The target was an acetyltransferase (GNAT) family protein from Weissella soli.

Target sequence: MELRSWQPANETIFIQLLSEESINTALQVTGNLHTLFTHYLATPSVAIRVDNTIVGGIFLDEDIDSQRLETTHVISYFLHPDWRHQGIMTVALLALLQTYHQTTITAEVDGNNAASIALLKRLAFTEVTQFTNIFGQTIRLFTKEIV

Starting nanobody, numbered sequentially along its chain: QVQLVESGGGLVQAGGSLRLSCAVSGRTDSVESVGWFRQAPGKEREFVAGIQFILQNSYVADSAKGRFTISRDNAKNSVYLQMDSLKPEDTALYYCAADRRLRYQIVSSEEEYNYWGQGTQVTVSS

In silico complex, binder last:
């Protein structure tokens, strides 16, 4: 398993993954996937690759609070259904987190996604709040401070 | 230090159309989503439509679905609410609000929005 920056040549597989029903539903992506891909080409977002196959990704966006002079990172992540429950995301998130220092990482997870919640807890994320999205789903926010 | 200014309200007959604008100024790079809310006299403020900037998701509340459309113009830092097939029940003071918290979801709870405009009046006569 490898983490790779998204490359322009990856647009087709990116669109295929984000069009997969369970991924699209979990991330609730309704916008233009080409524009979304262009956005994540410009961030430290990563593709998850297993045996030369891109099987998922980790979105990472910066949340800048200029009054507090603080930058935090918000992540969301996904795997193709055929690759779930094999420890791949655990290894991927550990590898990503090791590249960050002196920051806070925040993850959004659907309150019904027990597997993702358990994974975040194993990685020492702590739940800090929750909110209800427009569809009435509870979204739980987990954070981890990286020293 | 985000300012929001609504415009485009007015008086219109039932079945008519209006386009509301929300001009966003100040530290616009810290705005992650915009929602439209409305408050009729004697009622609680309610969510009408929202647009999330990163995932480009948009949503229109059930009471306005099929009649209202929310859109964004990045070049002008503006969000629009196109209101078609207006009904007297749409009469309200309309507010735009900005959420500067980075999140991938659209929220309908007004307490999650940090910055608010002054409102623009929409009056639909029968």
């Amino acid at each position: 398993m490898e983490l790779r920056s998204w490359q322009p040549a990856n647009e087709t597989i990116f669109i295929q993954l984000l069009s997969e029903e369970s991924i699209n539903t979990a991330l609730q992506v309704t916008g233009n996937l080409h524009t979304l891909f262009t956005h994540y080409l410009a961030t430290p977002s990563v593709a998850i690759r297993v045996d030369n196959t891109i099987v998922g990704g980790i979105f990472l966006d910066e949340d800048i609070d200029s009054q507090r002079l603080e930058t935090t990172h918000v992540i969301s992540y996904f795997l193709h259904p055929d690759w779930r429950h094999q420890g791949i995301m655990t290894v991927a998130l550990l590898a990503l987190l090791q590249t960050y220092h002196q920051t806070t990482i925040t993850a959004e997870v659907d309150g019904n996604n027990a597997a993702s919640i358990a994974l975040l807890k194993r990685l020492a994320f702590t739940e800090v709040t929750q909110f209800t999205n427009i569809f009435g789903q509870t979204i739980r926010l987990f954070t981890k401070e990286i020293v | 230090q985000v300012q929001l200014v609504e415009s485009g309200g007015g008086l219109v007959q039932a079945g008519g159309s209006l386009r509301l604008s929300c001009a966003v100024s100040g530290r616009t790079d810290s705005v992650e989503s915009v929602g439209w809310f409305r408050q009729a006299p004697g009622k609680e403020r309610e969510f009408v439509a929202g647009i999330q900037f990163i995932l480009q998701n948009s949503y229109v509340a059930d009471s306005a679905k099929g009649r209202f459309t929310i859109s964004r113009d990045n070049a002008k830092n503006s969000v629009y609410l196109q209101m078609d097939s207006l009904k007297p029940e749409d009469t309200a003071l309309y507010y735009c609000a900005a959420d500067r918290r980075l999140r991938y979801q659209i929220v309908s709870s007004e307490e999650e929005y940090n910055y608010w405009g002054q409102g623009t009046q929409v009056t639909v006569s029968s």

Every structure and binding outcome here came from computation, not from experiment.

We began in the nanobody's CDR2, changing leucine 55 to asparagine. The leucine had rested against the target's Val29 and Leu36. Predicted affinity was about the same, so the starting design remained our reference. The asparagine lay against the target's Leu36 and His39 and hydrogen-bonded to Tyr40, perhaps trading hydrophobic contact for a polar one of similar worth.

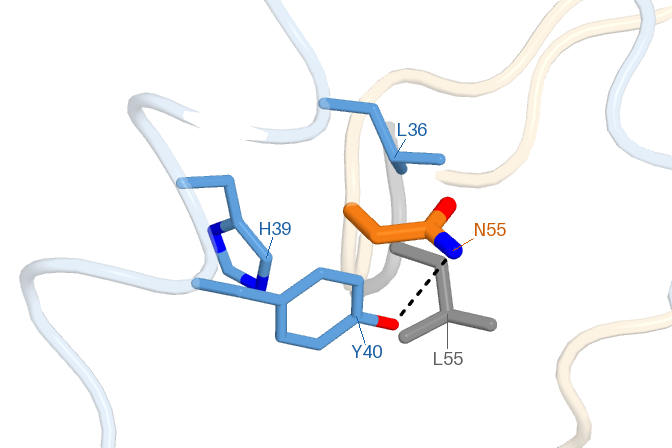
Leucine 55 to asparagine, with the old binder laid onto the new pose, the old side chain gray, the new one orange, and target residues Leu36, His39 and Tyr40 blue. Each close-up shows one of several predicted models, with close polar atoms joined by dashes; the text counts only contacts that most of the models share.

Round two changed tyrosine 104 to methionine in CDR3. The tyrosine had lain along the target's strands, touching residues including Ser76 and hydrogen-bonding with Asp61, Val74 and Glu108. Per the model, binding moved upward, and this became the reference. The pose shifted: the methionine met the target's Val29 and Tyr40, while the binder's Ile54 reached the helix bearing Thr35, Leu36 and His39. The gain may have owed more to this reseating than to methionine itself.

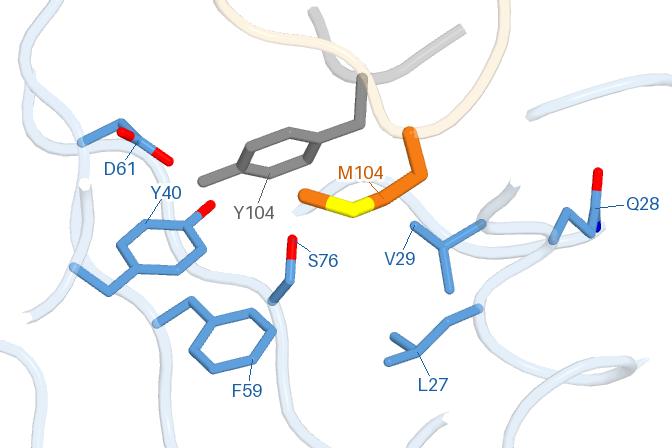
Tyrosine 104 to methionine, with target residues including Val29, Tyr40, Asp61 and Ser76.

Round three combined asparagine 57 to glutamine and tyrosine 59 to phenylalanine in CDR2 with isoleucine 106 to methionine and glutamate 112 to leucine in CDR3. On the target, the asparagine had hydrogen-bonded to Thr30, the tyrosine and isoleucine had touched Ile134, and the glutamate Phe131. Against the reference, this set likely lost on binding. The hydrophobic contacts survived, but the binder's residue 57 and Gln105 both gave up hydrogen bonds to the target's Thr30, a plausible cost that I could not assign to one substitution.

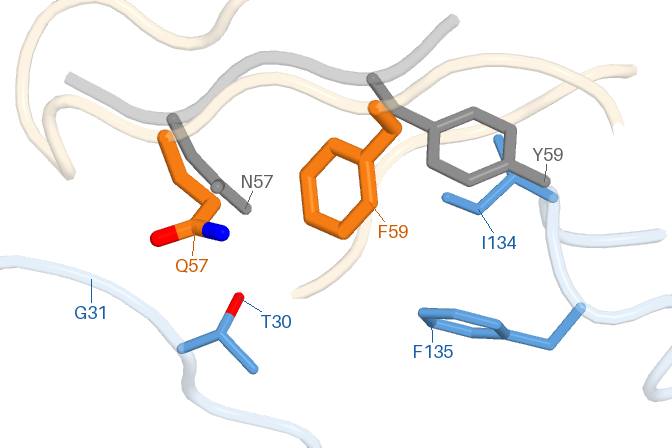
Asparagine 57 to glutamine and tyrosine 59 to phenylalanine, with the target's Thr30, Gly31, Ile134 and Phe135.

Next came arginine 100 to alanine, in CDR3. The arginine had formed a salt bridge with the target's Asp63 and a hydrogen bond to the backbone of Ile64. Here the substitution lowered predicted binding sharply. Alanine made no lasting contact, presumably because it had neither the reach nor the charge for this acidic stretch.

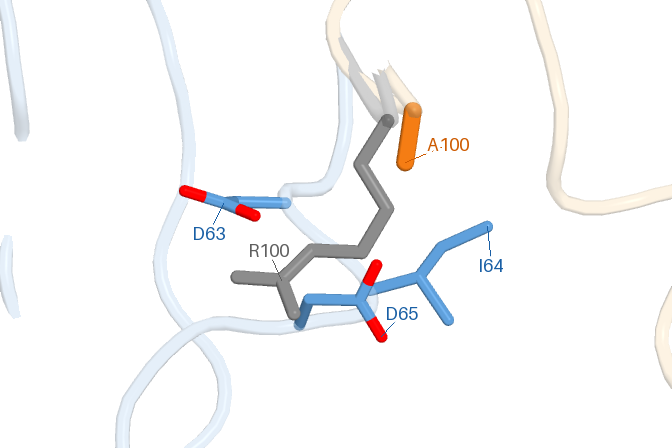
Arginine 100 to alanine, with the target's Asp63, Ile64 and Asp65.

Round five paired glutamine 105 to phenylalanine with isoleucine 106 to valine. The glutamine had hydrogen-bonded to the target's Thr30 and the backbone of Gln28, while the isoleucine had held Ile134 by packing and a backbone hydrogen bond. In the model, the variant behaved as a weaker binder. Valine kept both interactions, and phenylalanine found neighbors including the target's Phe131 and Ile139. The ring could not replace the amide's hydrogen bonds, though, which may have explained the decline.

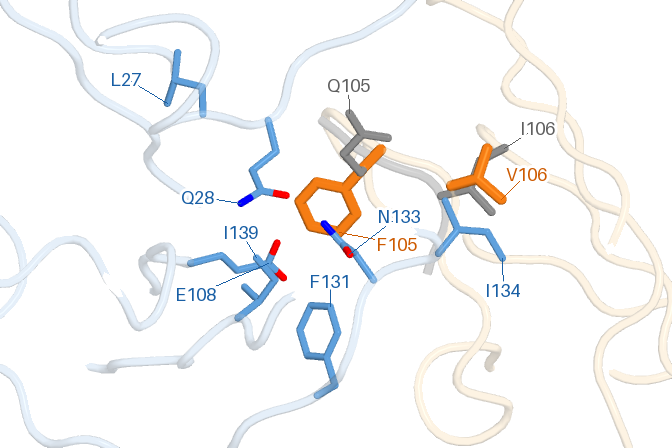
Glutamine 105 to phenylalanine and isoleucine 106 to valine, with target residues including Gln28, Phe131, Ile134 and Ile139.

Round six brought leucine 55 to asparagine together with three CDR3 substitutions: arginine 101 to lysine, glutamine 105 to proline and serine 109 to glycine. On the target, the leucine had lain against Val29, Gly31 and Leu36, the arginine had paired with Glu108, and the glutamine and serine had hydrogen-bonded to Thr30 and Thr132, respectively. Predicted affinity decreased steeply. The model could not place the nanobody reliably. Proline and glycine might have disturbed the loop's shape, but no individual cause could be identified.

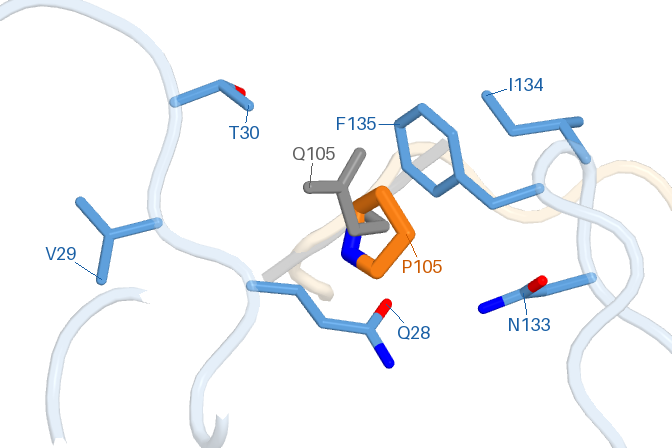
Glutamine 105 to proline, with target residues including Gln28, Thr30, Asn133 and Phe135.

In round seven we changed arginine 100 to phenylalanine, again replacing the partner of the target's Asp63 and Ile64. The prediction was a large decline from the reference. The ring only grazed those residues. Taken with alanine, this suggested that bulk could not stand in for charge and hydrogen bonding.

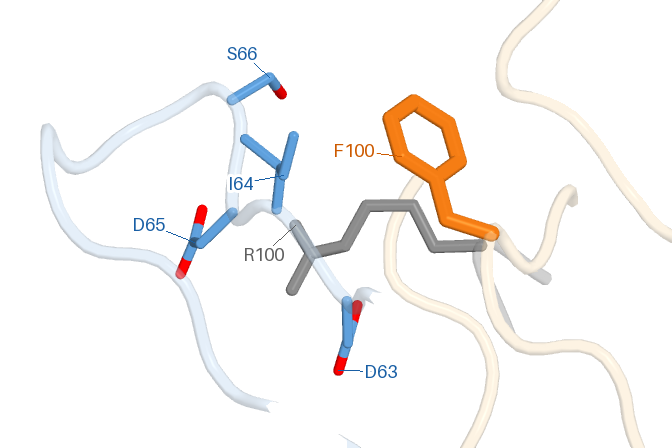
Arginine 100 to phenylalanine, with the target's Asp63, Ile64, Asp65 and Ser66.

Round eight changed serine 108 to isoleucine and glutamate 112 to glutamine, both in CDR3. The serine had hydrogen-bonded to the target's backbone at Thr132 and Asn133, and the glutamate had leaned on Phe131. Modelled binding moved strongly upward, giving us a new reference. Isoleucine kept the bond between backbones at the target's Thr132 and nestled against Thr132, Asn133 and Ile134, while glutamine stayed on Phe131. Added packing, the removal of a charge beside an aromatic ring, or both could have helped.

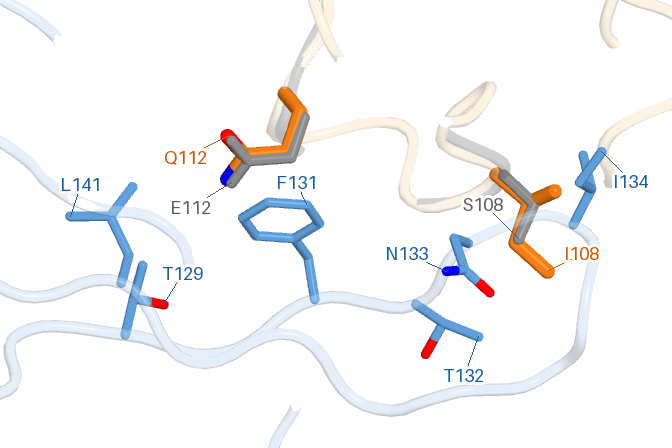
Serine 108 to isoleucine and glutamate 112 to glutamine, with target residues including Phe131, Thr132, Asn133 and Ile134.

Then we tried serine 30 to threonine in CDR1, where the serine had no stable contact with the target. Against the reference, it likely lost on binding. Threonine made no stable contact either. The binder's Arg101 and Arg103 lost packing against the target's Val74 and Glu108, respectively, but the contacts did not explain how so small a substitution had that effect.

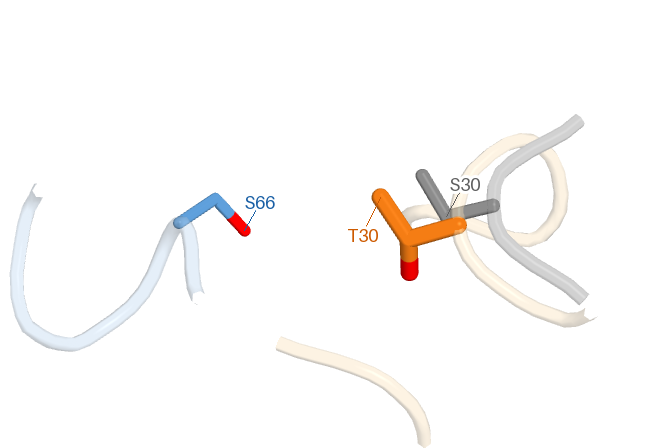
Serine 30 to threonine, with the target's Ser66.

Round ten combined isoleucine 106 to phenylalanine with glutamine 112 to alanine. These residues had touched the target's Ile134 and Phe131, respectively. Here the pair kept predicted binding about steady, and the reference stayed. Both contacts persisted, as did the backbone hydrogen bond from position 106, suggesting that these sites tolerated uncharged side chains of different sizes.

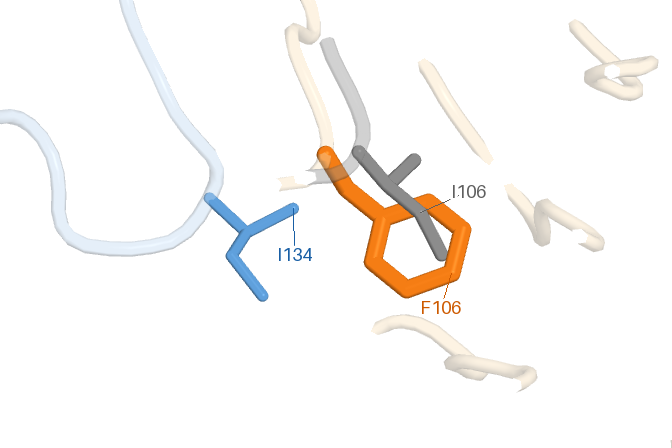
Isoleucine 106 to phenylalanine, with the target's Ile134.

Round eleven changed isoleucine 54 to proline in CDR2 and isoleucine 106 to arginine. The first had touched the target's Leu36 and His39, with a backbone hydrogen bond to Thr35, and the second had held Ile134. The variant was modelled as a badly compromised binder. The pose shifted, proline scarcely reached the target's Thr35, and arginine left Ile134 for Gln28, Thr30 and Phe135. The binder's Arg100 also lost its salt bridge. Either substitution could have unseated the nanobody, since proline lacks a backbone NH and arginine brought charge to a hydrophobic site.

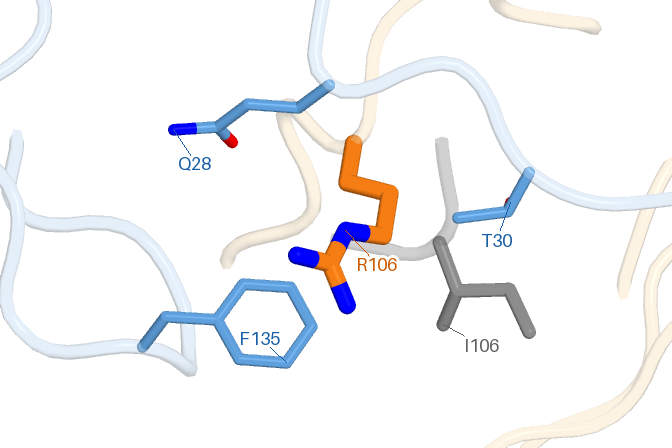
Isoleucine 106 to arginine, with the old binder laid onto the new pose and the target's Gln28, Thr30 and Phe135.

Round twelve combined isoleucine 54 to glycine, arginine 101 to glutamine, valine 107 to phenylalanine and serine 109 to arginine. The isoleucine had sat on the target's helix, the arginine had formed salt bridges with its Asp63 and Glu108, and the valine and serine had touched its Phe131. Expected affinity decreased greatly. No trustworthy pose emerged, so losing the salt bridges was only one possible explanation.

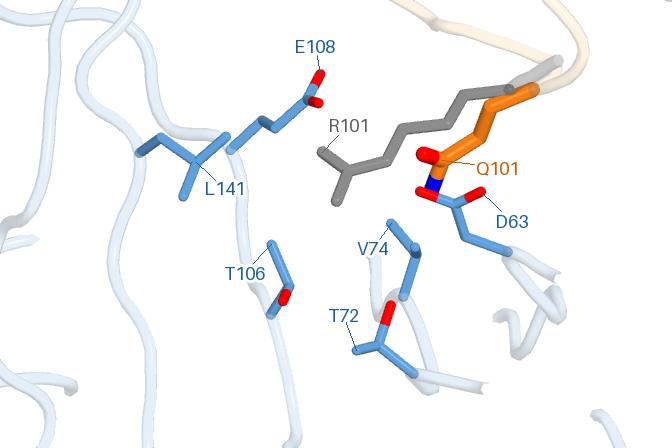
Arginine 101 to glutamine, with the variant laid onto the earlier pose and target residues including Asp63, Val74 and Glu108.

In round thirteen we changed asparagine 57 to serine, tyrosine 59 to isoleucine, leucine 102 to tyrosine and serine 109 to isoleucine. On the target, the asparagine had hydrogen-bonded to Thr30 and the serine to Thr132, while the tyrosine had touched Ile134 and the CDR3 leucine had sat among His39, Tyr40 and Asp61. The predicted result was a steep decline. Again the placement was uncertain, leaving crowding at position 102 or lost hydrogen bonds as guesses.

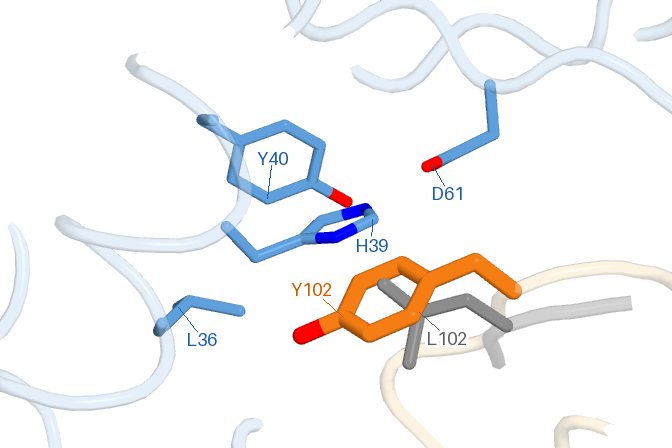
Leucine 102 to tyrosine, with the target's Leu36, His39, Tyr40 and Asp61.

Round fourteen paired tyrosine 59 to tryptophan with arginine 100 to glycine. The tyrosine had rested on the target's Ile134, and the arginine had engaged Asp63, Ile64 and Asp65. Per the model, binding moved far downward. Tryptophan kept its partner, whereas glycine had none. The earlier single substitutions made the missing arginine the likelier cause, although tryptophan was not tested alone.

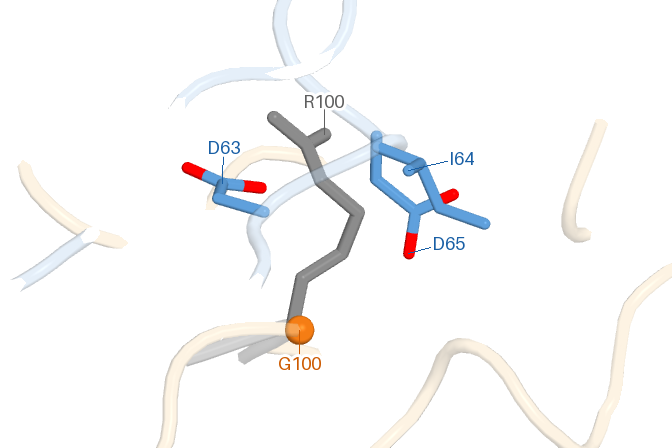
Arginine 100 to glycine, with the target's Asp63, Ile64 and Asp65.

Round fifteen combined glutamate 32 to lysine in CDR1, glutamine 56 to glutamate in CDR2, methionine 104 to tyrosine and isoleucine 108 to glutamine. The glutamate had made no steady contact, while the others had respectively engaged the target's Asn32, Val29, and Thr132 through Ile134. Against the reference, this set likely won on binding, and it was carried forward.

The restored tyrosine occupied a different site from the original one, touching the target's Leu27, Val29 and Leu36 and hydrogen-bonding to Tyr40 and Ser76. Tyrosine may therefore have suited this pose better than the starting one. Lysine brushed the target's acidic Asp61 and Glu62, glutamate kept the bond to Asn32, and glutamine retained only Asn133. Fuller packing at 104 or better charge matching at 32 could have contributed, but neither was isolated.

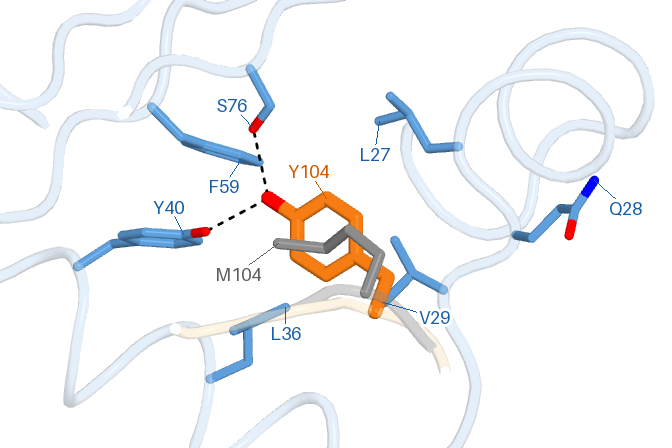
Methionine 104 to tyrosine, with target residues including Leu27, Val29, Leu36, Tyr40 and Ser76.

Round sixteen changed arginine 103 to methionine in CDR3. The arginine had formed a salt bridge with the target's Glu108. Here the substitution lowered predicted binding substantially. Methionine settled against the target's Phe131 and Leu141, the pose shifted, and the binder's Ile54 lost its hold on Thr35 and Leu36. The salt bridge had probably helped position the whole nanobody.

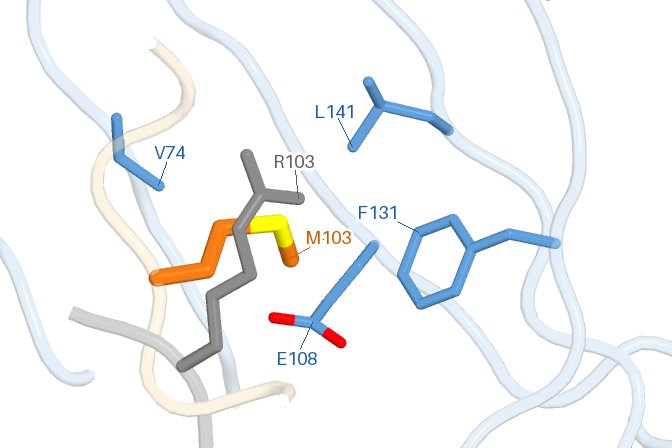
Arginine 103 to methionine, with the target's Val74, Glu108, Phe131 and Leu141.

The best design was thus the one from round fifteen, with a confidently modelled interface and far better predicted binding than the start. It differed by Lys32, Glu56, Gln108 and Gln112, with position 104 back at tyrosine.

Its sequence was: QVQLVESGGGLVQAGGSLRLSCAVSGRTDSVKSVGWFRQAPGKEREFVAGIQFILENSYVADSAKGRFTISRDNAKNSVYLQMDSLKPEDTALYYCAADRRLRYQIVQSEEQYNYWGQGTQVTVSS

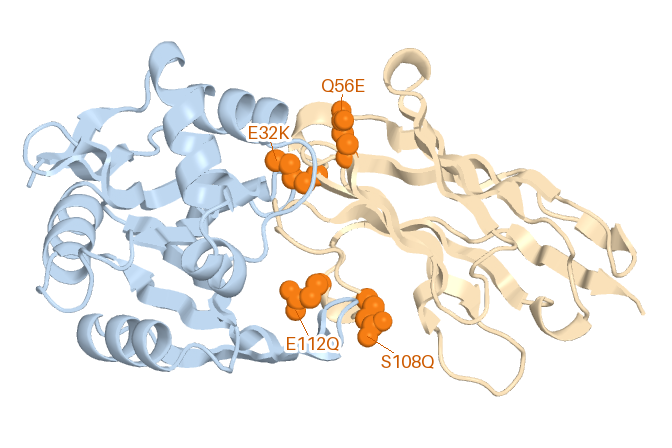
The whole final complex, with the target pale blue, the binder pale orange, and side chains that differ from the start as orange spheres.

So what did this target want? The predictions favored binder arginines at 100, 101 and 103, facing the target's Asp63 and Glu108, with direct evidence from single substitutions at 100 and 103. They favored hydrogen-bonding amides at binder positions 57 and 105 beside the target's Thr30, and nonpolar side chains at 54, 55 and 102 around its Leu36, although asparagine at 55 was tolerated in the starting design. In the best pose, the binder's Tyr104 supplied both packing and hydrogen bonds. Toward the target's Phe131 and Ile134, the better designs carried hydrophobic residues at 59, 106 and 107 and an uncharged one at 112, preserving the backbone bond from 106.

Above all, the predictions argued against exchanging those salt bridges for hydrophobic contact. More tentatively, because the substitutions came in groups, they disfavored proline or glycine in the contacting loops, a charge at 106, and the loss of hydrogen bonds to the target's Thr30.